Student: The target is a bacterial MPN domain-containing protein: MINEYKLVIPKSIKEQLFEHALSINPIESCGYLGGKDGEVTVFYPMTNVDNSPEHFSFDPKEQFATVKSARNEGLSLIGVYHSHPETPARLSDEDLKLFNDPDPVYIIVSLKNEKPDMAGFKIFKEDENTIEVHKVNLIERGD

The starting design is a 79-residue minibinder: MDPLARRALAIAARIDSSNRGERRRAEREFDRIADRMSKAQLREAFRVVAAFIDEASKEGPMLLAGMQLLDRVDQRIEQ

In silico complex, binder last:
């Protein structure tokens, strides 16, 4: 069986995501992951301007600064992350409405259980009634 | 508004992250227009596209394609 989608995440970056999510729990955390060739190399933590446990929005100025930083470092924004303080690491209906870009892996960190977990997804929308969701094999690399 | 900046804004307003082919065509057209601009025109295009993205972000949080178009203008200003 061929794993169609995978993303390599260094252990240190996975730890940064969990720490970031925990640091502002029960507010949803969010950010970008930079990298290339299917490997994450940088975490860009972002401000959730909604300041809400149930939804997030980026600050447009932070978002632009992150796009510029990734370009200057020769990286692409290959992941978009947010946390679910009280729900599983699964795409909600609201997430599916909002996530239109097929290029990044969407990563959800769940704090529902005592130990944080995470899942990654690729989303393809042909139109509003045709949505493909693929679970991504998140591969932790020791570092 | 400068006519080239108005064209750049029109492209940013119609770019669709979910359709890769349309996005690439929009990006190529955007680049052709930006390549014709003076620094003054680029700065105006930046202001109007940035203002559009800022207003559009209130309706939806994931406007990465628009931010990348804005960065294409910024990159030319820096050159």
């Amino acid at each position: 069986m061929i794993n169609e989608y995978k993303l390599v995440i260094p252990k240190s970056i996975k730890e940064q995501l969990f720490e970031h999510a925990l640091s502002i729990n029960p507010i949803e955390s969010c950010g970008y992951l930079g990298g290339k060739d299917g490997e994450v190399t940088v975490f860009y933590p972002m401000t959730n301007v909604d300041n809400s446990p149930e939804h997030f929005s980026f600050d447009p100025k932070e978002q632009f600064a992150t796009v510029k930083s990734a370009r200057n470092e020769g990286l692409s924004l290959i992941g978009v992350y947010h946390s679910h303080p009280e729900t599983p690491a699964r795409l909600s209906d609201e997430d599916l409405k909002l996530f239109n870009d097929p290029d990044p892996v969407y990563i959800i960190v769940s704090l529902k259980n005592e130990k944080p977990d995470m899942a990654g997804f690729k989303i393809f929308k042909e139109d509003e009634n045709t949505i493909e969701v693929h679970k991504v094999n998140l591969i932790e690399r020791g570092d | 508004m400068d006519p080239l900046a108005r064209r750049a804004l029109a492209i940013a307003a119609r770019i669709d992250s979910s359709n890769r082919g349309e996005r690439r065509r929009a990006e190529r057209e955007f680049d052709r227009i930006a390549d014709r601009m003076s620094k003054a025109q680029l700065r105006e295009a930046f202001r109007v596209v940035a203002a559009f993205i800022d207003e559009a972000s209130k309706e939806g949080p994931m406007l990465l394609a628009g931010m990348q178009l804005l960065d294409r203008v910024d990159q030319r200003i820096e050159q």

Where does it sit?

Tutor: Against a target helix bearing F64, V67, K68 and R71, a hydrophobic patch around Y32 and F58, and an acidic loop containing D101 and D103. All structures and outcomes here are predictions, untested by experiment.

Student: Binder R20 and R23 form salt bridges with that loop, F46 touches target F64, and D71 pairs with target R71. Does R20M/R23L/F46N/D71H hurt or help?

Tutor: It is predicted to hurt greatly. No reliable pose emerges, plausibly because several charge pairs disappear together.

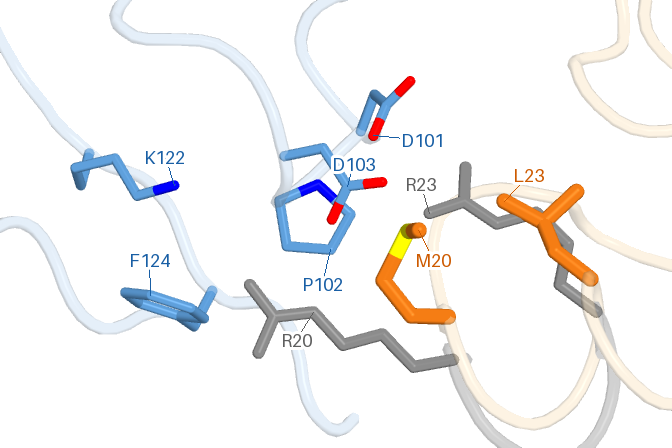
R20M and R23L overlaid on the earlier pose near target D101 and D103, with old side chains gray, new ones orange and target residues blue. The close-ups each come from a single predicted structure, whose polar contacts are dashed; some don't hold up in repeat predictions, and the text doesn't count them.

Student: Binder S18 touches target N100, and M67 meets target P60, Q63 and F64. True or false: S18E/F46L/M67Y/D71Q binds less well than the running best.

Tutor: True, far less well in the prediction. Its placement is uncertain; losing the binder's D71 charge may contribute.

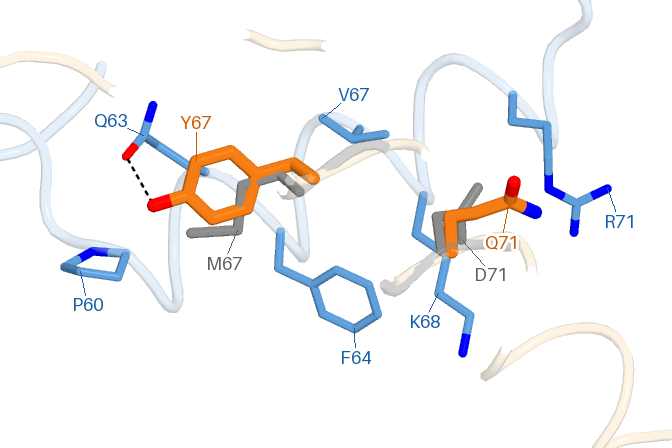
M67Y and D71Q near target F64 and R71.

Student: Binder L64 touches target Y32, and D74 pairs with target K68. Can I order R20H/L64H/D71E/D74P without worrying about binding?

Tutor: No, expect a steep drop, with no dependable pose. Proline probably disrupts the binder's fourth helix.

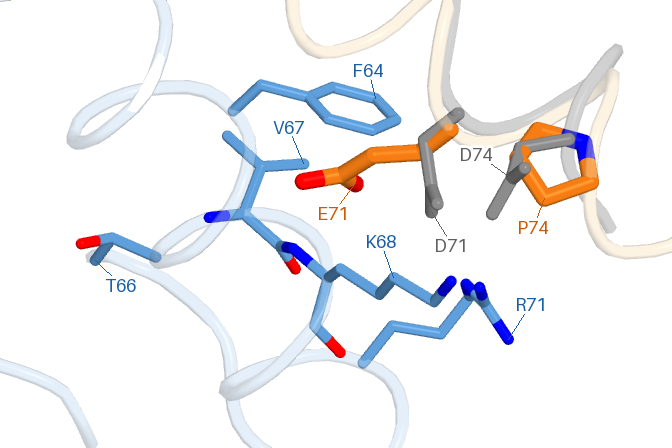
D71E and D74P overlaid on the earlier pose near target K68 and R71.

Student: Binder D54 grazes target P60, and Q75 rests on target R71. Is F46W/D54V/D71I/Q75Y a gain-of-binding variant?

Tutor: No, predicted binding falls sharply. Binder I71 lies against the target helix without a salt bridge, and Y75 only brushes target N72, suggesting that hydrophobic contact cannot replace the charge pair.

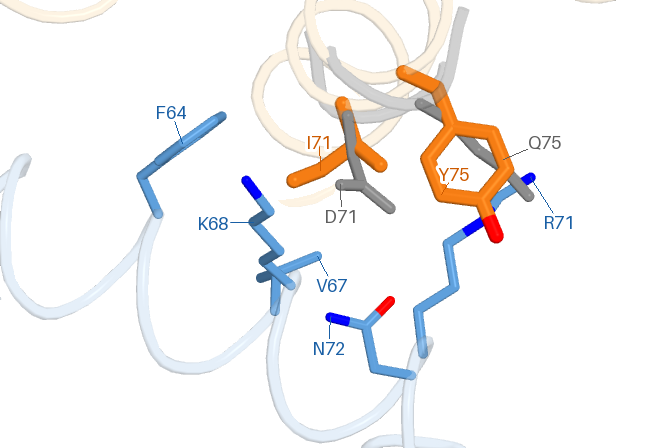
D71I and Q75Y near target R71 and N72.

Student: Is S18T/R20E/F46L/M67W beneficial? The old residues reach target N100, D103 and the F64 area.

Tutor: No, it is modelled as detrimental. Binder W67 hydrogen-bonds to target Q63, but the pose shifts and E20 and L46 lack steady contacts, which may outweigh that bond.

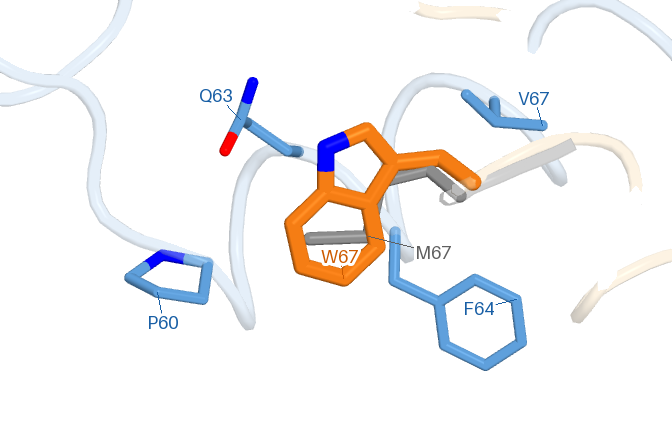
M67W near target Q63, F64 and V67.

Student: Binder L70 also touches target F64. Would swapping the running best for R23N/D54W/L70M/D71E improve our hit?

Tutor: No, it is a large predicted setback, without a settled pose. Losing the salt bridges of binder R23 is one possible cause.

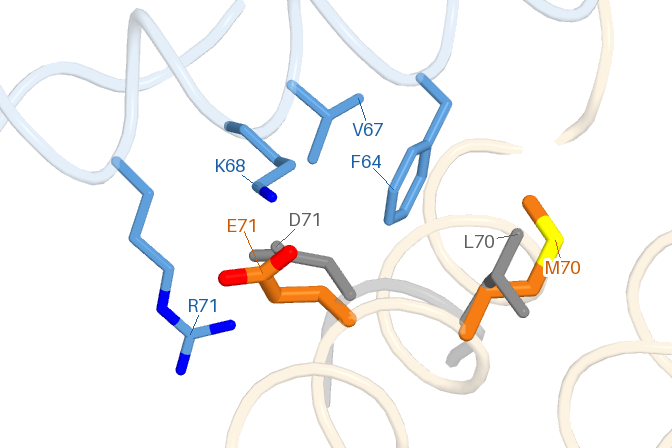
D71E and L70M near target F64 and R71.

Student: Binder S17 touches target D101, and M62 nestles among target F56, F58, V80 and F99. Does S17T/R23P/M62R/L64V hurt or help?

Tutor: It hurts predicted binding. The pose shifts; binder V64 keeps target Y32, but T17, P23 and R62 lack steady contacts. Arginine probably suits that hydrophobic patch poorly.

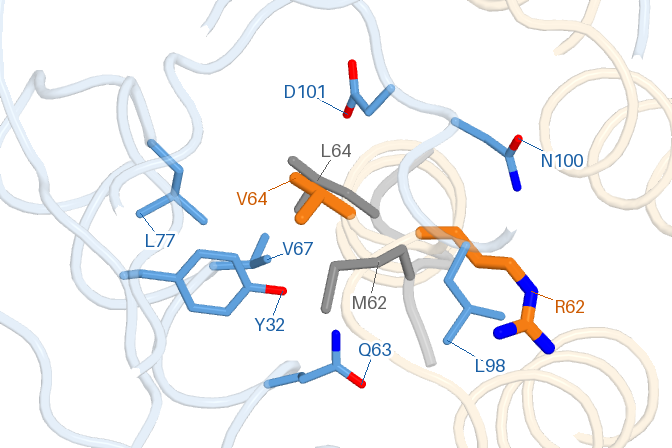
M62R and L64V near target Y32 and L77.

Student: Binder E78 pairs with target K68 and R71. True or false: L64R/M67I/Q75N/E78R weakens binding.

Tutor: True, the computed loss is large. Binder R64 gains a salt bridge to target D101, but R78 sits near target K68, probably turning attraction into repulsion.

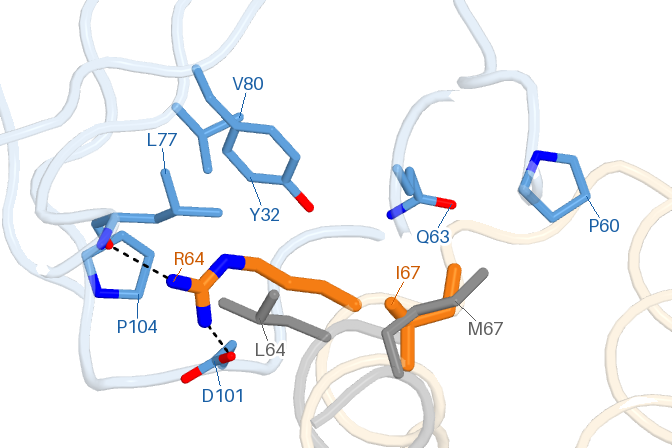
L64R and M67I near target D101 and Q63.

Student: Binder L63 grazes target Q63. Can I safely order F46I/L63I/M67V/Q75G?

Tutor: No, binding is expected to plummet, and the pose is unresolved. Smaller side chains may leave target F64 poorly covered.

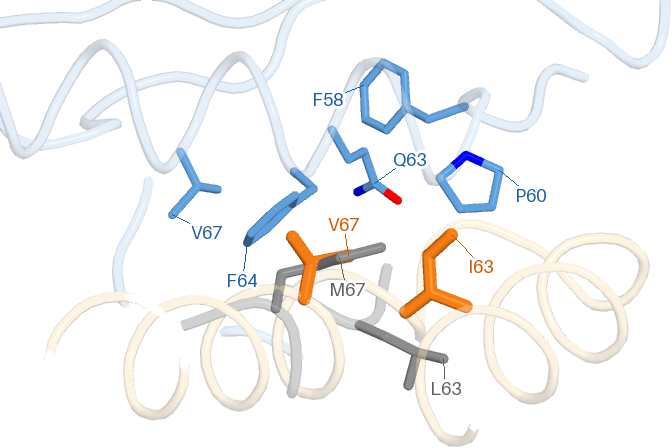
M67V and L63I near target Q63 and F64.

Student: R23E/L64V/D71E/E78A replaces three salt-bridging residues and one touching target Y32. Does it gain binding?

Tutor: No, it loses heavily in the prediction, with no trustworthy pose. Binder E23 may repel the acidic loop, while A78 cannot pair with the basic helix.

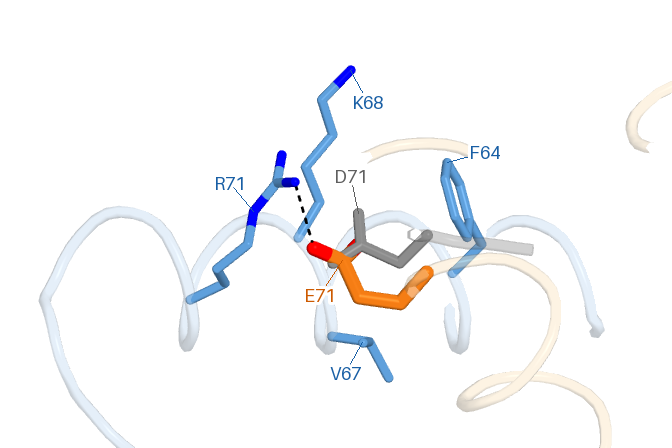
D71E near target K68 and R71.

Student: Is S18N/R23K/M67Y/Q75F beneficial? The old residues meet target N100, the acidic loop, F64 and R71, respectively.

Tutor: Yes, the predicted benefit is large, and it becomes the running best. Binder K23 keeps both salt bridges and lies along target D101, P102 and D103. Binder N18 makes only glancing contacts, while Y67 and F75 keep their predecessors' partners. Binder R24 now pairs with target D103, so a better fit at the loop may be responsible, though no replacement is isolated.

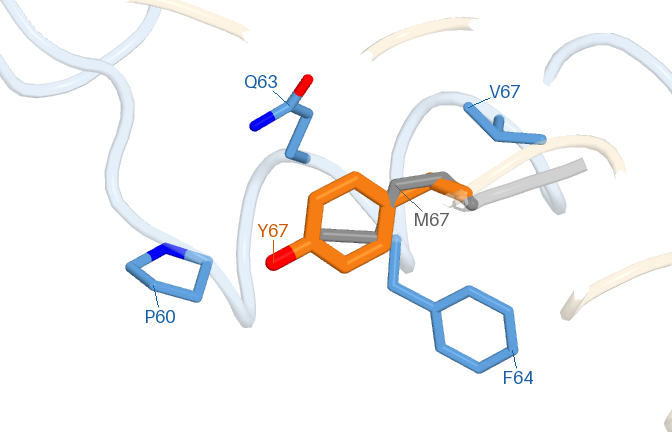
M67Y near target P60, Q63 and F64.

Student: In this design, the backbone of binder L63 hydrogen-bonds to target Q63. Would swapping to K23L/F46A/L63Q/D71P improve our hit?

Tutor: No, a severe setback is predicted, with no clear pose. Removing charge pairs at both ends of the site and putting proline in a helix could each contribute.

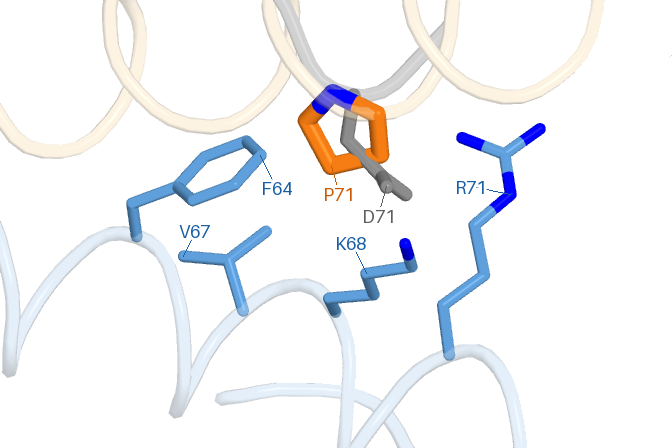
D71P near target V67 and R71.

Student: Binder M62 now touches target F58 and V80, while I33 has no steady partner. Does I33T/M62A/Y67F/F75Q hurt or help?

Tutor: It hurts in the model. Binder F67 and Q75 retain their contacts, but A62 merely grazes target Q63, and nearby backbone hydrogen bonds vanish. Alanine is probably too short to anchor that binder loop.

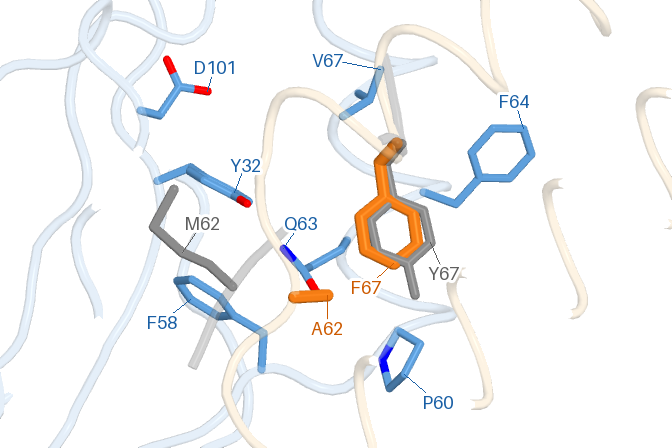
Y67F and M62A near target F58, Q63 and F64.

Student: Binder R20 now touches target F124 and pairs with E132, and binder Q68 meets target V67. True or false: R20Y/L63T/Q68I/D71Q binds less well.

Tutor: True, predicted binding is far weaker and the placement unreliable. Neutralizing two salt-bridging residues is a plausible reason.

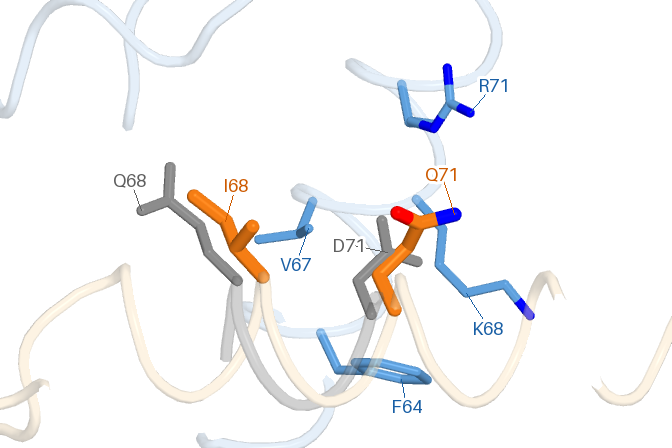
D71Q and Q68I near target V67 and R71.

Student: Binder N19 touches target E126. Can I order N18A/N19D/K23R/Y67M without losing binding?

Tutor: Yes, predicted binding holds about steady, though the running best stays. Binder A18 and D19 make little contact, R23 pairs with target D101, and M67 covers the same residues as tyrosine. This suggests that none of the four replaced side chains is indispensable.

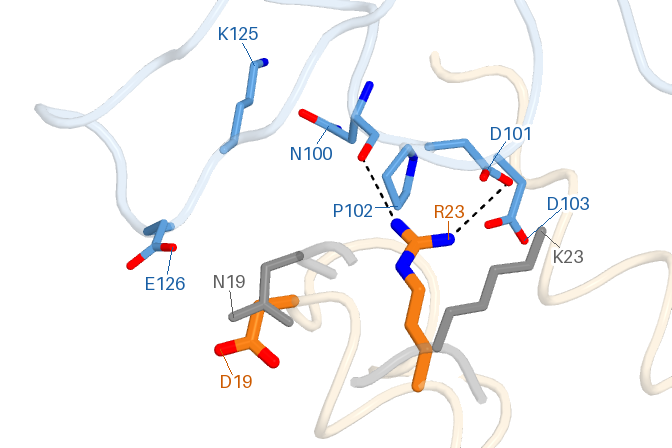
K23R and N19D near target D101 and K125.

Student: Binder D16 hydrogen-bonds to target N100, and D74 still pairs with target K68. Is D16N/F46W/D54H/D74N a gain-of-binding variant?

Tutor: No, it is computed to lose binding. Both interactions disappear, and binder W46 only skims target F64; any of these could matter.

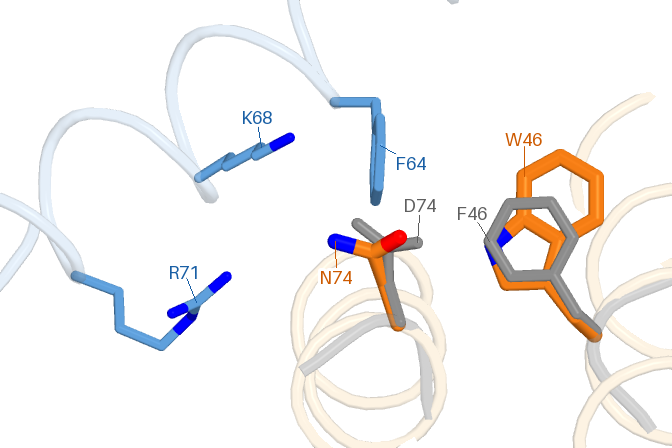
D74N and F46W near target F64 and K68.

Student: Binder P61 lies against target F56, L98 and F99 and shares a backbone hydrogen bond with target F58. Is F46M/P61R/L70R/F75Q beneficial?

Tutor: No, it is predicted to be highly detrimental. Binder R70 still touches target F64, but M46 hardly does, and R61 just brushes target L98. Compact proline probably fits that patch better than a long, charged side chain.

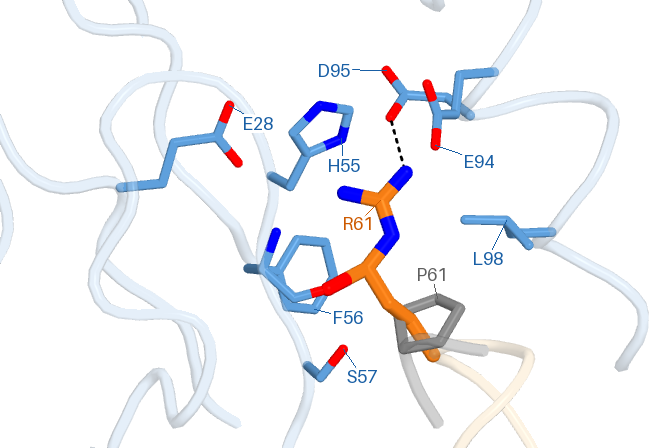
P61R near target F56 and L98.

Student: Binder I53 has no steady partner, and the G60 backbone hydrogen-bonds to target S57. Would swapping to I53L/G60Q/Y67M/F75Q improve our hit?

Tutor: Yes, it is a predicted improvement and is carried forward. Binder L53 makes no steady contact, Q60 grazes target S57, and M67 and Q75 keep the same partners, so these contacts don't explain the gain. Elsewhere, binder M62 reaches target Y32 and R20 gains a backbone hydrogen bond with target K125, hinting at an indirect effect.

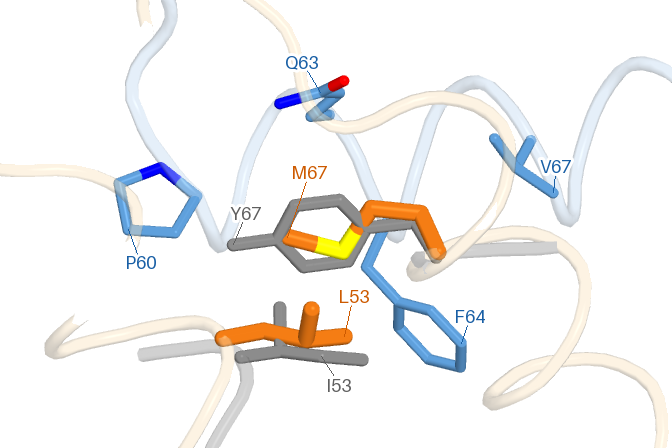
Y67M and I53L with target P60, Q63 and F64.

Student: Which design is best overall?

Tutor: That one, predicted to bind far better than the start and differing from it by S18N/R23K/I53L/G60Q: MDPLARRALAIAARIDSNNRGEKRRAEREFDRIADRMSKAQLREAFRVVAAFLDEASKEQPMLLAGMQLLDRVDQRIEQ

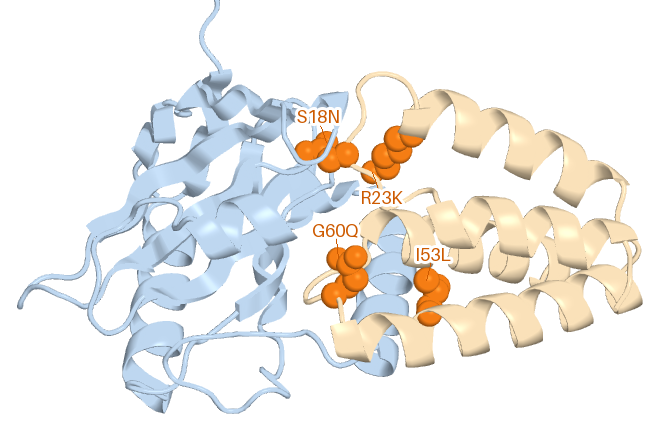
The final complex, with the target pale blue, the binder pale orange and side chains that differ from the start as orange spheres.

Student: What does this target want from a binder?

Tutor: The predictions favor a hydrophobic center flanked by complementary charges. Binder P61, M62 and L64 cover the patch around target Y32, F56 and F58, while binder F46, M67 and L70 surround target F64. Tyrosine can also serve at binder position 67.

On one flank, acidic binder D71, D74 and E78 pair with target K68 and R71. On the other, lysine or arginine at binder position 23, together with R24, meets the acidic loop, and binder R20 pairs with target E132.

The predictions argue against arginine in the hydrophobic center, shortening binder M62, removing or reversing the flanking charges, and adding proline to the contacting helices. Every variant replacing binder F46 or D71 fares worse, even with the conservative D71E. Because the replacements always come in groups, these preferences remain inferences.